Designing a minibinder for the MazG putative catalytic core domain

The target is the NTP pyrophosphohydrolase MazG putative catalytic core domain-containing protein, and the binder is a 72-residue minibinder. The chosen site is mostly helical and chemically mixed. Acidic side chains crowd much of it, a few basic ones sit among them, and small apolar patches lie in between. A binder has to satisfy the charges without burying any unpaired, and still find enough greasy surface to hold on to. Every structure and every outcome below is a computed estimate, not a measurement.

Target sequence: MNKSINDLVKAAHENAVSKGWWDEERSFGEIVALIHSEASEALEDYRNGHAPTDEWYQHKIDGYSVMQLTDEYKPCGIPSELADIVIRVMDACGRYGIDLEQAISEKMAYNATRPQRHGGKVI

Starting binder sequence: NNYKGIPFTPEVQEEIEYILAELWDEMIAKVDSLSNEQVIRLSRLMRQMVQALLDKDAERFYELRDEFEAVL

In the starting model, the binder's second helix does most of the work. Its R47 forms salt bridges with the target's E41 and E44, its R44 also pairs with E44, and its V50 and L54 cover the target's A33 and L34 region. On the first helix, the binder's E17 hydrogen-bonds to the target's S27, and W24 sits on H36 and A39.

The first mutant combined D32E, I40M and R47F. It is predicted to be severely damaging, and the model found no dependable placement for it. In the parent sequence, the binder's R47 paired with the target's E41 and E44, while I40 packed against the target's R47 and N48 and D32 made only slight contact with that same R47. Phenylalanine has no charge to offer two acids, which may explain much of the loss.

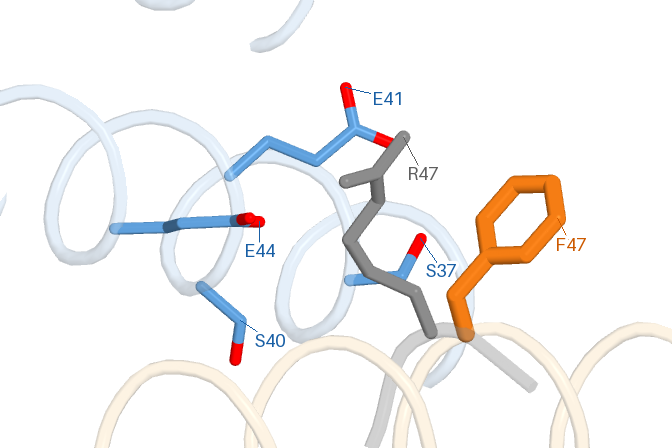
R47F in the binder, with the old side chain in gray, the new one in orange and the target's S37, S40, E41 and E44 in blue. Only one of the repeated predictions is pictured each time, with dashes for its possible hydrogen bonds; a bond that most other predictions lack is treated as absent in the text.

The next mutant carried R47L and L54V. Predicted affinity falls, though less steeply, and again no reliable pose emerged. Leucine keeps some bulk at 47 but cannot form the salt bridges to the target's E41 and E44. At 54, valine is a smaller apolar replacement for a leucine that had rested on the target's E30 and L34. The missing charge is the likelier problem, but the two edits were not separated.

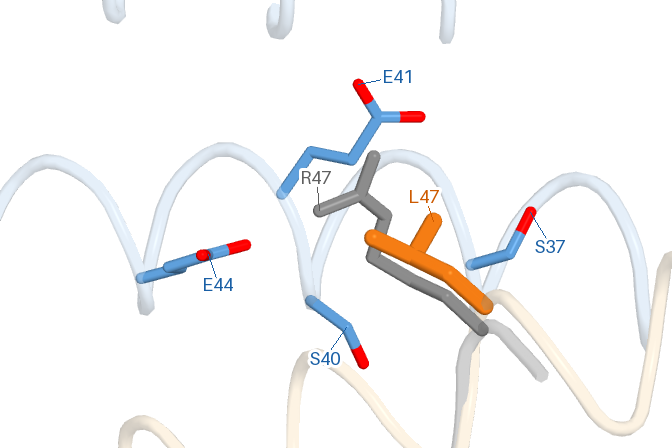
R47L in the binder, near the target's S37, S40, E41 and E44.

Then came W24Y, I40T and K56R together. This mutant is predicted to be advantageous, and it became the new parent sequence. Y24 kept its packing on the target's H36 but gave up A39. T40 exchanged packing on the target's R47 and N48 for contact with E44 and a hydrogen bond to N48. R56, where lysine had made no steady contact, formed a salt bridge with the target's E30, despite lying near the like-charged R26. New polar contacts to an acid and an asparagine plausibly helped, although no single edit can take the credit.

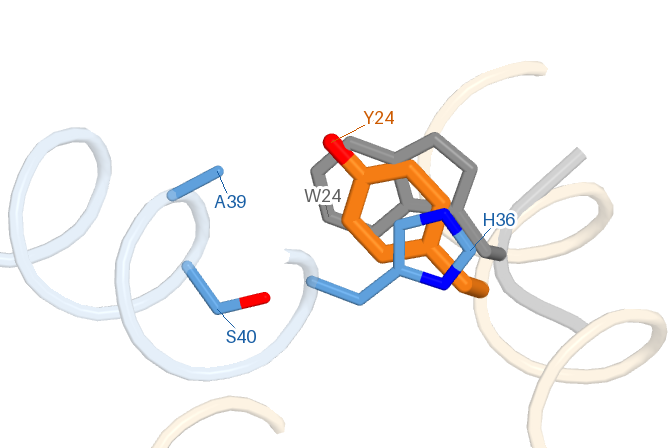
W24Y in the binder, near the target's H36, A39 and S40.

On that background, Q13N, R47N and L54Y were tried. The predicted interaction gets much weaker, with no trustworthy pose. Q13 had hydrogen-bonded to the target's E30, R47 had bridged E41 and E44, and L54 had packed on W21. Asparagine at 47 is polar but uncharged, so it cannot replace the salt bridges, a probable part of the loss.

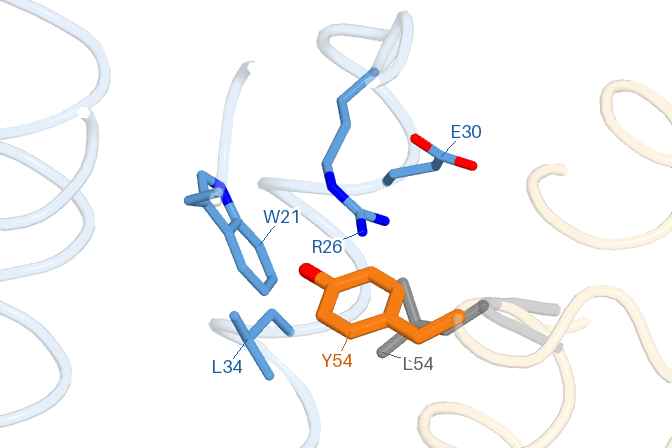
L54Y in the binder, near the target's W21, R26, E30 and L34.

L54F and R56I followed, and this mutant scores far below the parent sequence in the predictions. Its placement could not be settled. L54 had been lying against the target's W21, and R56 had been paired with E30. Isoleucine cannot form that salt bridge, which may have mattered; whether the bulkier phenylalanine also hurt remains open.

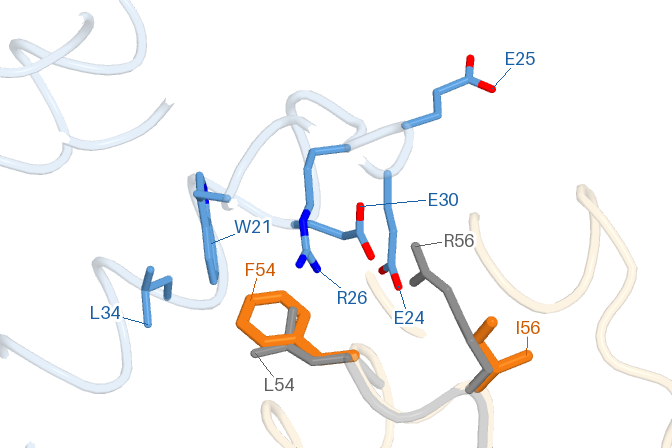
L54F and R56I in the binder, near the target's W21, E24, E25, R26, E30 and L34.

The following mutant joined E17K, R47M and R56M. It is predicted to weaken binding greatly, without a credible pose. E17 had hydrogen-bonded to the target's S27 and packed on G29, though close to the like-charged E30. The two methionines remove the positive charges that had faced E41, E44 and E30, a reasonable explanation for the drop.

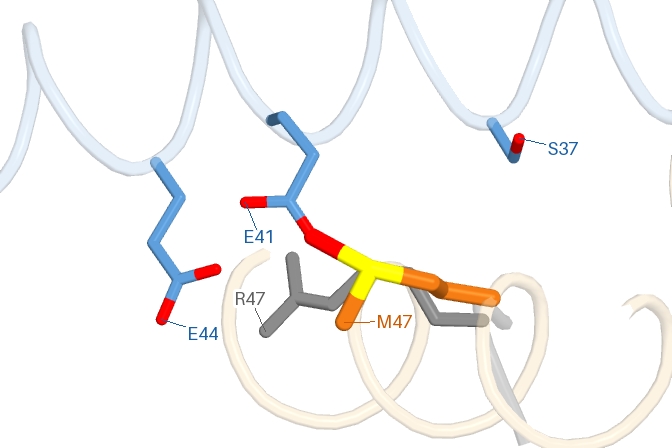
R47M in the binder, near the target's S37, E41 and E44.

Another combination, E17N, V39S and R56Y, is also predicted to be highly damaging, and the model gave no firm placement. V39 had packed on the target's L43 and R47, so serine trades an apolar surface for a small polar one. Tyrosine at 56 cannot pair ionically with E30. Either change might contribute, as might the loss of E17.

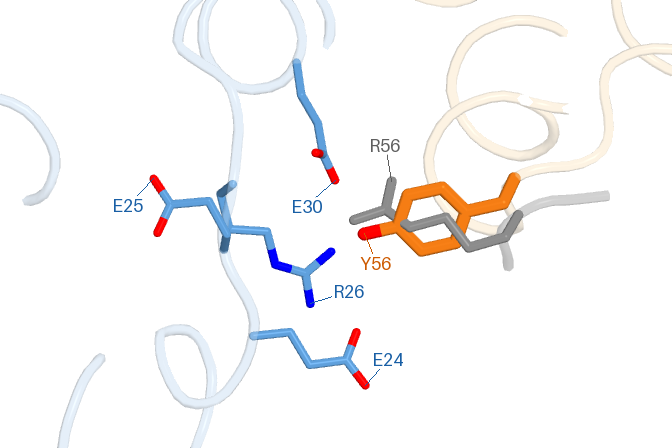
R56Y in the binder, near the target's E24, E25, R26 and E30.

L34D and R56P were introduced next, and predicted affinity falls sharply, again with no usable pose. The binder's L34 had contacted the target's R47 through its backbone, a bond that does not depend directly on the side chain. Proline at 56 removes the charge that had met E30, which is the more readily explained loss.

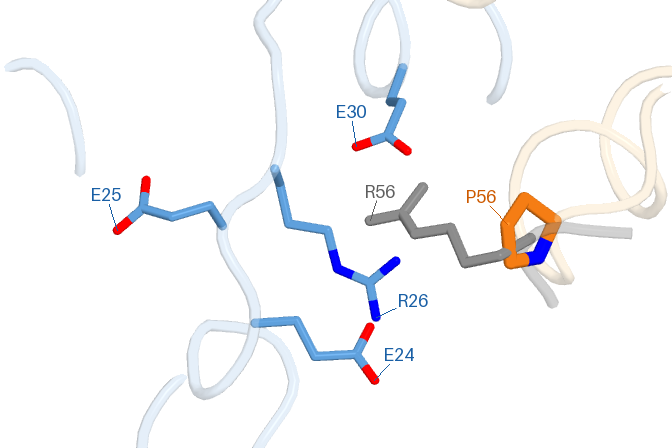
R56P in the binder, near the target's E24, E25, R26 and E30.

I28T, T40E and M46R made up another mutant. The modelled interaction gets far weaker, and its pose is unreliable. I28 had no steady target contact, whereas T40 touched the target's E44 and hydrogen-bonded to N48, and M46 packed on S37. Glutamate at 40 would bring a negative charge towards an acid, so repulsion is a plausible cause.

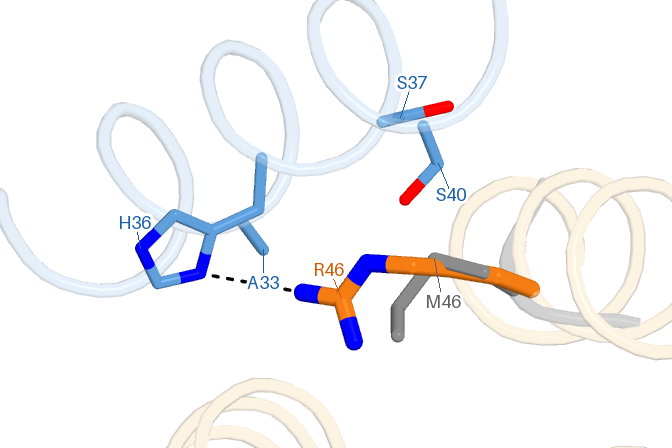
M46R in the binder, near the target's A33, H36, S37 and S40.

R47Q, V50E and L54A were then combined, and the result is predicted to be strongly damaging, with no convincing pose. V50 had rested on the target's A33 and L34, an apolar patch where glutamate's charge would be poorly matched. Glutamine at 47 also lacks the charge for E41 and E44, and alanine at 54 is a smaller partner for W21.

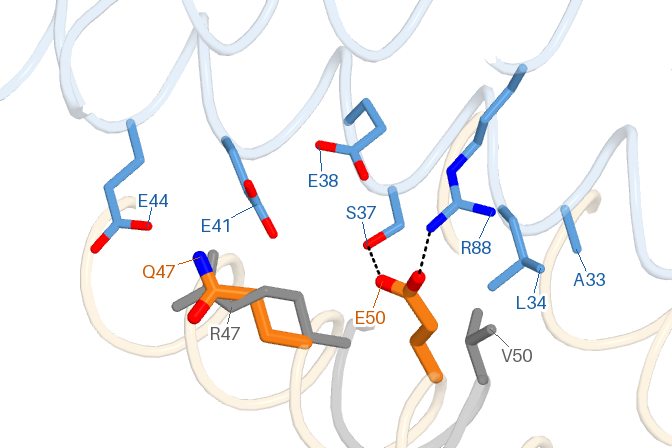
V50E and R47Q in the binder, near the target's A33, L34, S37, E38, E41, E44 and R88.

The mutant with Q13K, T40R and R47K scores below the parent sequence in predicted binding, though this time it was placed with confidence. K13 gained a salt bridge with the target's E30 and a hydrogen bond to S27. Against that, R40 lost the hydrogen bond to N48, K47 kept its bridge to E41 but not to E44, and V31 no longer packed on L43. The losses may outweigh the gains, but the contacts cannot say which edit was responsible.

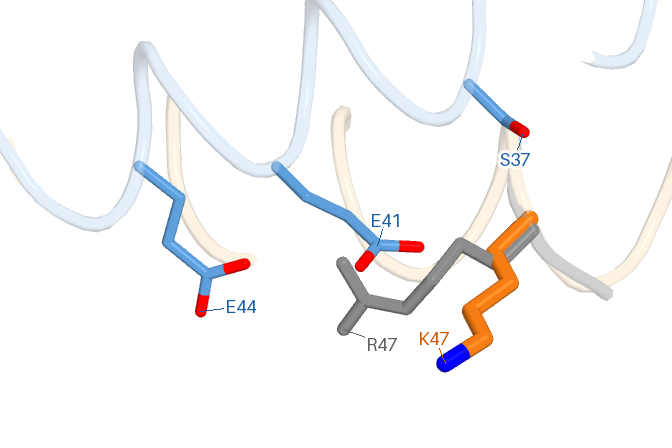
R47K in the binder, near the target's S37, E41 and E44.

V39Y and M46F were paired next. This mutant is predicted to strengthen binding, and both edits were carried forward. Y39 still packed on the target's L43 and R47, added E44, and hydrogen-bonded to S40. F46 kept its contact with S37 and also reached H36. Tyrosine's mix of aromatic and polar character suits such a site, and phenylalanine offers a broad apolar face, though their contributions were not separated.

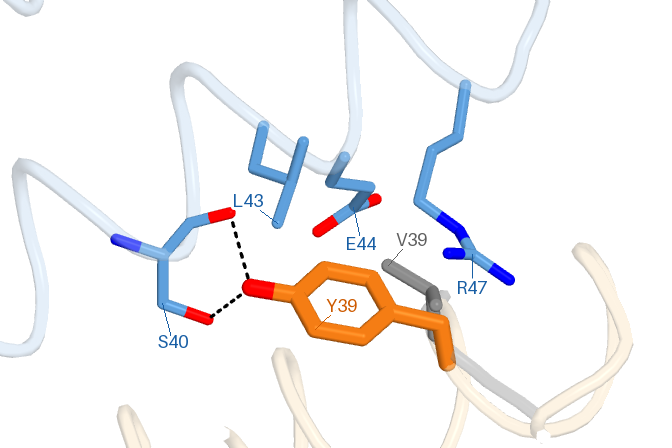
V39Y in the binder, near the target's S40, L43, E44 and R47.

S35T, S43Q and V50D were tried on the updated parent sequence, and the mutant is predicted to be severely damaging, with no pose to rely on. S43 had hydrogen-bonded to the target's S40 and E44, while S35 had contacted R47 through its backbone. V50 covered A33 and L34, where aspartate's charge would be out of place, a likely contributor.

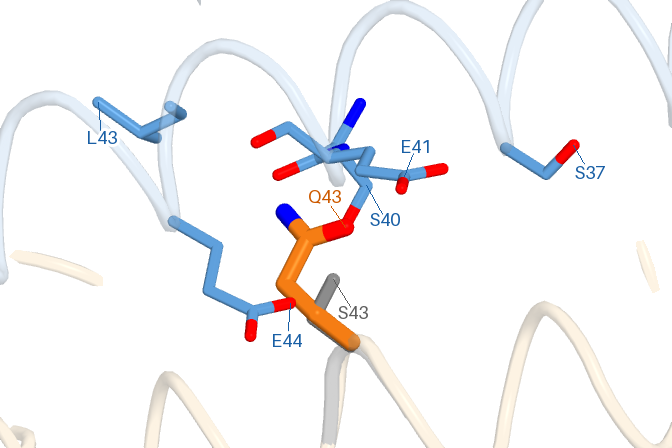
S43Q in the binder, laid onto the earlier design's pose, near the target's S37, S40, E41, L43 and E44.

I28M, E37V and R47K came together in the next mutant, which is predicted to be advantageous and became the new parent sequence. M28 only grazed the target's L43, and V37, like E37 before it, had no steady contact. K47 retained packing and a salt bridge with E41 but lost the bridge to E44, and lay near the like-charged K74. The binder's R44 gained packing on E44. These contacts do not clearly explain the improvement.

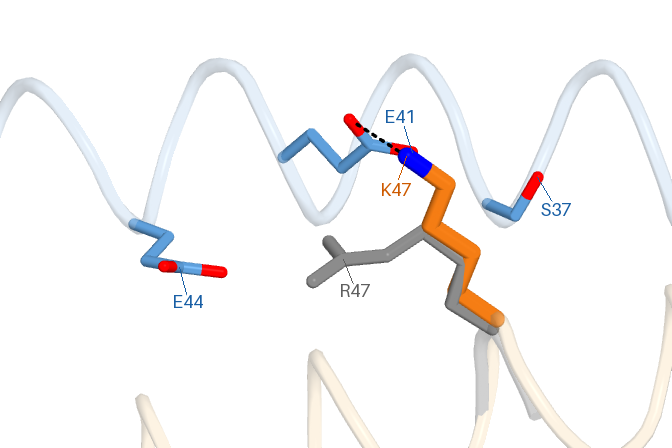
R47K in the binder, near the target's S37, E41 and E44.

I19T and E67Q are predicted to be tolerated, leaving affinity about the same, and the parent sequence was kept. Neither position had steady contact with the target before or after the edits, which fits the neutral result.

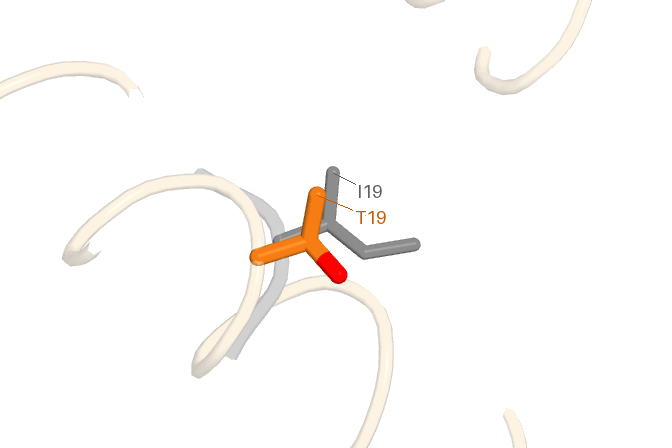
I19T in the binder, with no target residue close enough to be drawn.

V37E, F46Y and R56K formed another mutant, and its predicted affinity falls. Y46 still packed on the target's H36 and S37, and E37 made no steady contact. At 56, the parent arginine had bridged both E24 and E30, but lysine held only E30. That lost bridge is a possible reason, although L54 gained packing on E30.

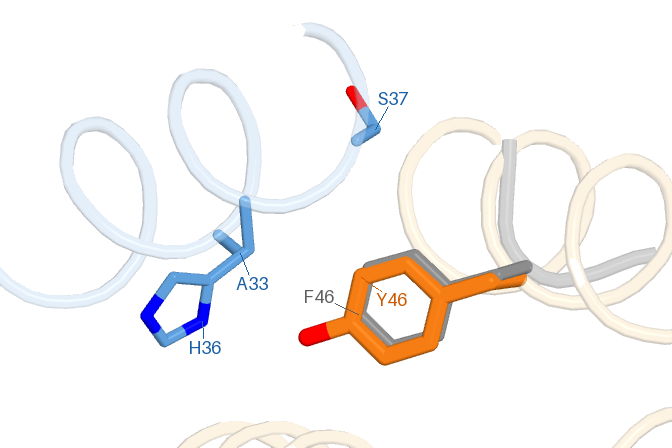
F46Y in the binder, near the target's A33, H36 and S37.

With K47A, V50I and R56L, the modelled interaction gets much weaker, even though the pose was clear. I50 kept its packing on the target's A33 and L34. A47, however, only brushed S37 and E41, and L56 had no steady contact, so the salt bridges to E41, E24 and E30 all vanished. Losing those charge pairs is the simplest explanation.

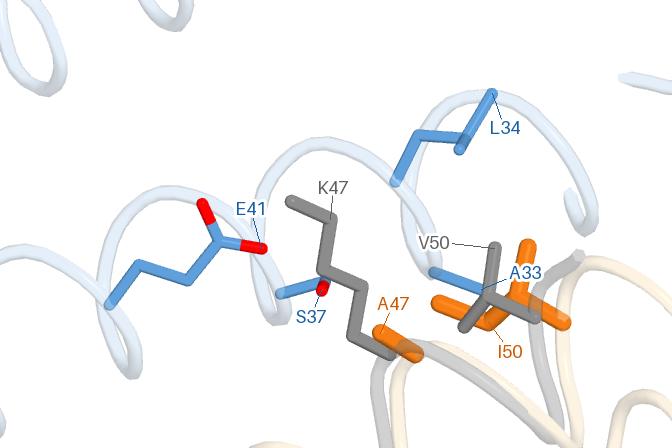
V50I and K47A in the binder, near the target's A33, L34, S37 and E41.

The best design is therefore the parent sequence that included I28M, E37V and R47K. It is predicted to bind far better than the starting design.

Final binder sequence: NNYKGIPFTPEVQEEIEYILAELYDEMMAKVDSLSNVQYTRLSRLFKQMVQALLDRDAERFYELRDEFEAVL

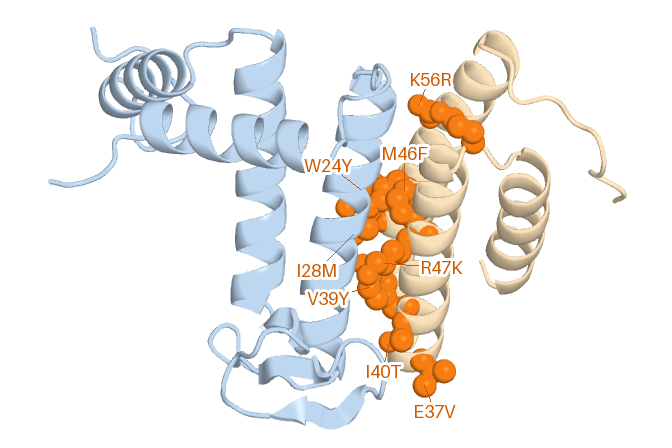
The whole final complex, with the target in pale blue, the binder in pale orange and the side chains that differ from the start as orange spheres.

What does this target want from a binder? The predictions favor a positive side chain at binder position 47, facing the target's E41. Both arginine and lysine appeared in favored designs, while every uncharged replacement came in a mutant that lost. At 56, they favor arginine, which can pair with E24 and E30; lysine there came with a smaller loss than the uncharged residues did. Position 50 should stay apolar against A33 and L34, since both acidic versions accompanied large losses. Leucine at 54 is the safest choice, as no replacement appeared in a favored mutant.

Around the middle of the second helix, the predictions favor aromatics at 39 and 46, with tyrosine at 39 also hydrogen-bonding to S40. Small polar residues suit 40 and 43, close to E44, and E17 is worth keeping for its bond to S27. The main things to avoid are uncharged side chains opposite the acids, and acidic ones against the apolar patch or beside E44. Most edits were tested in company, so these are leanings to test one at a time, not settled rules.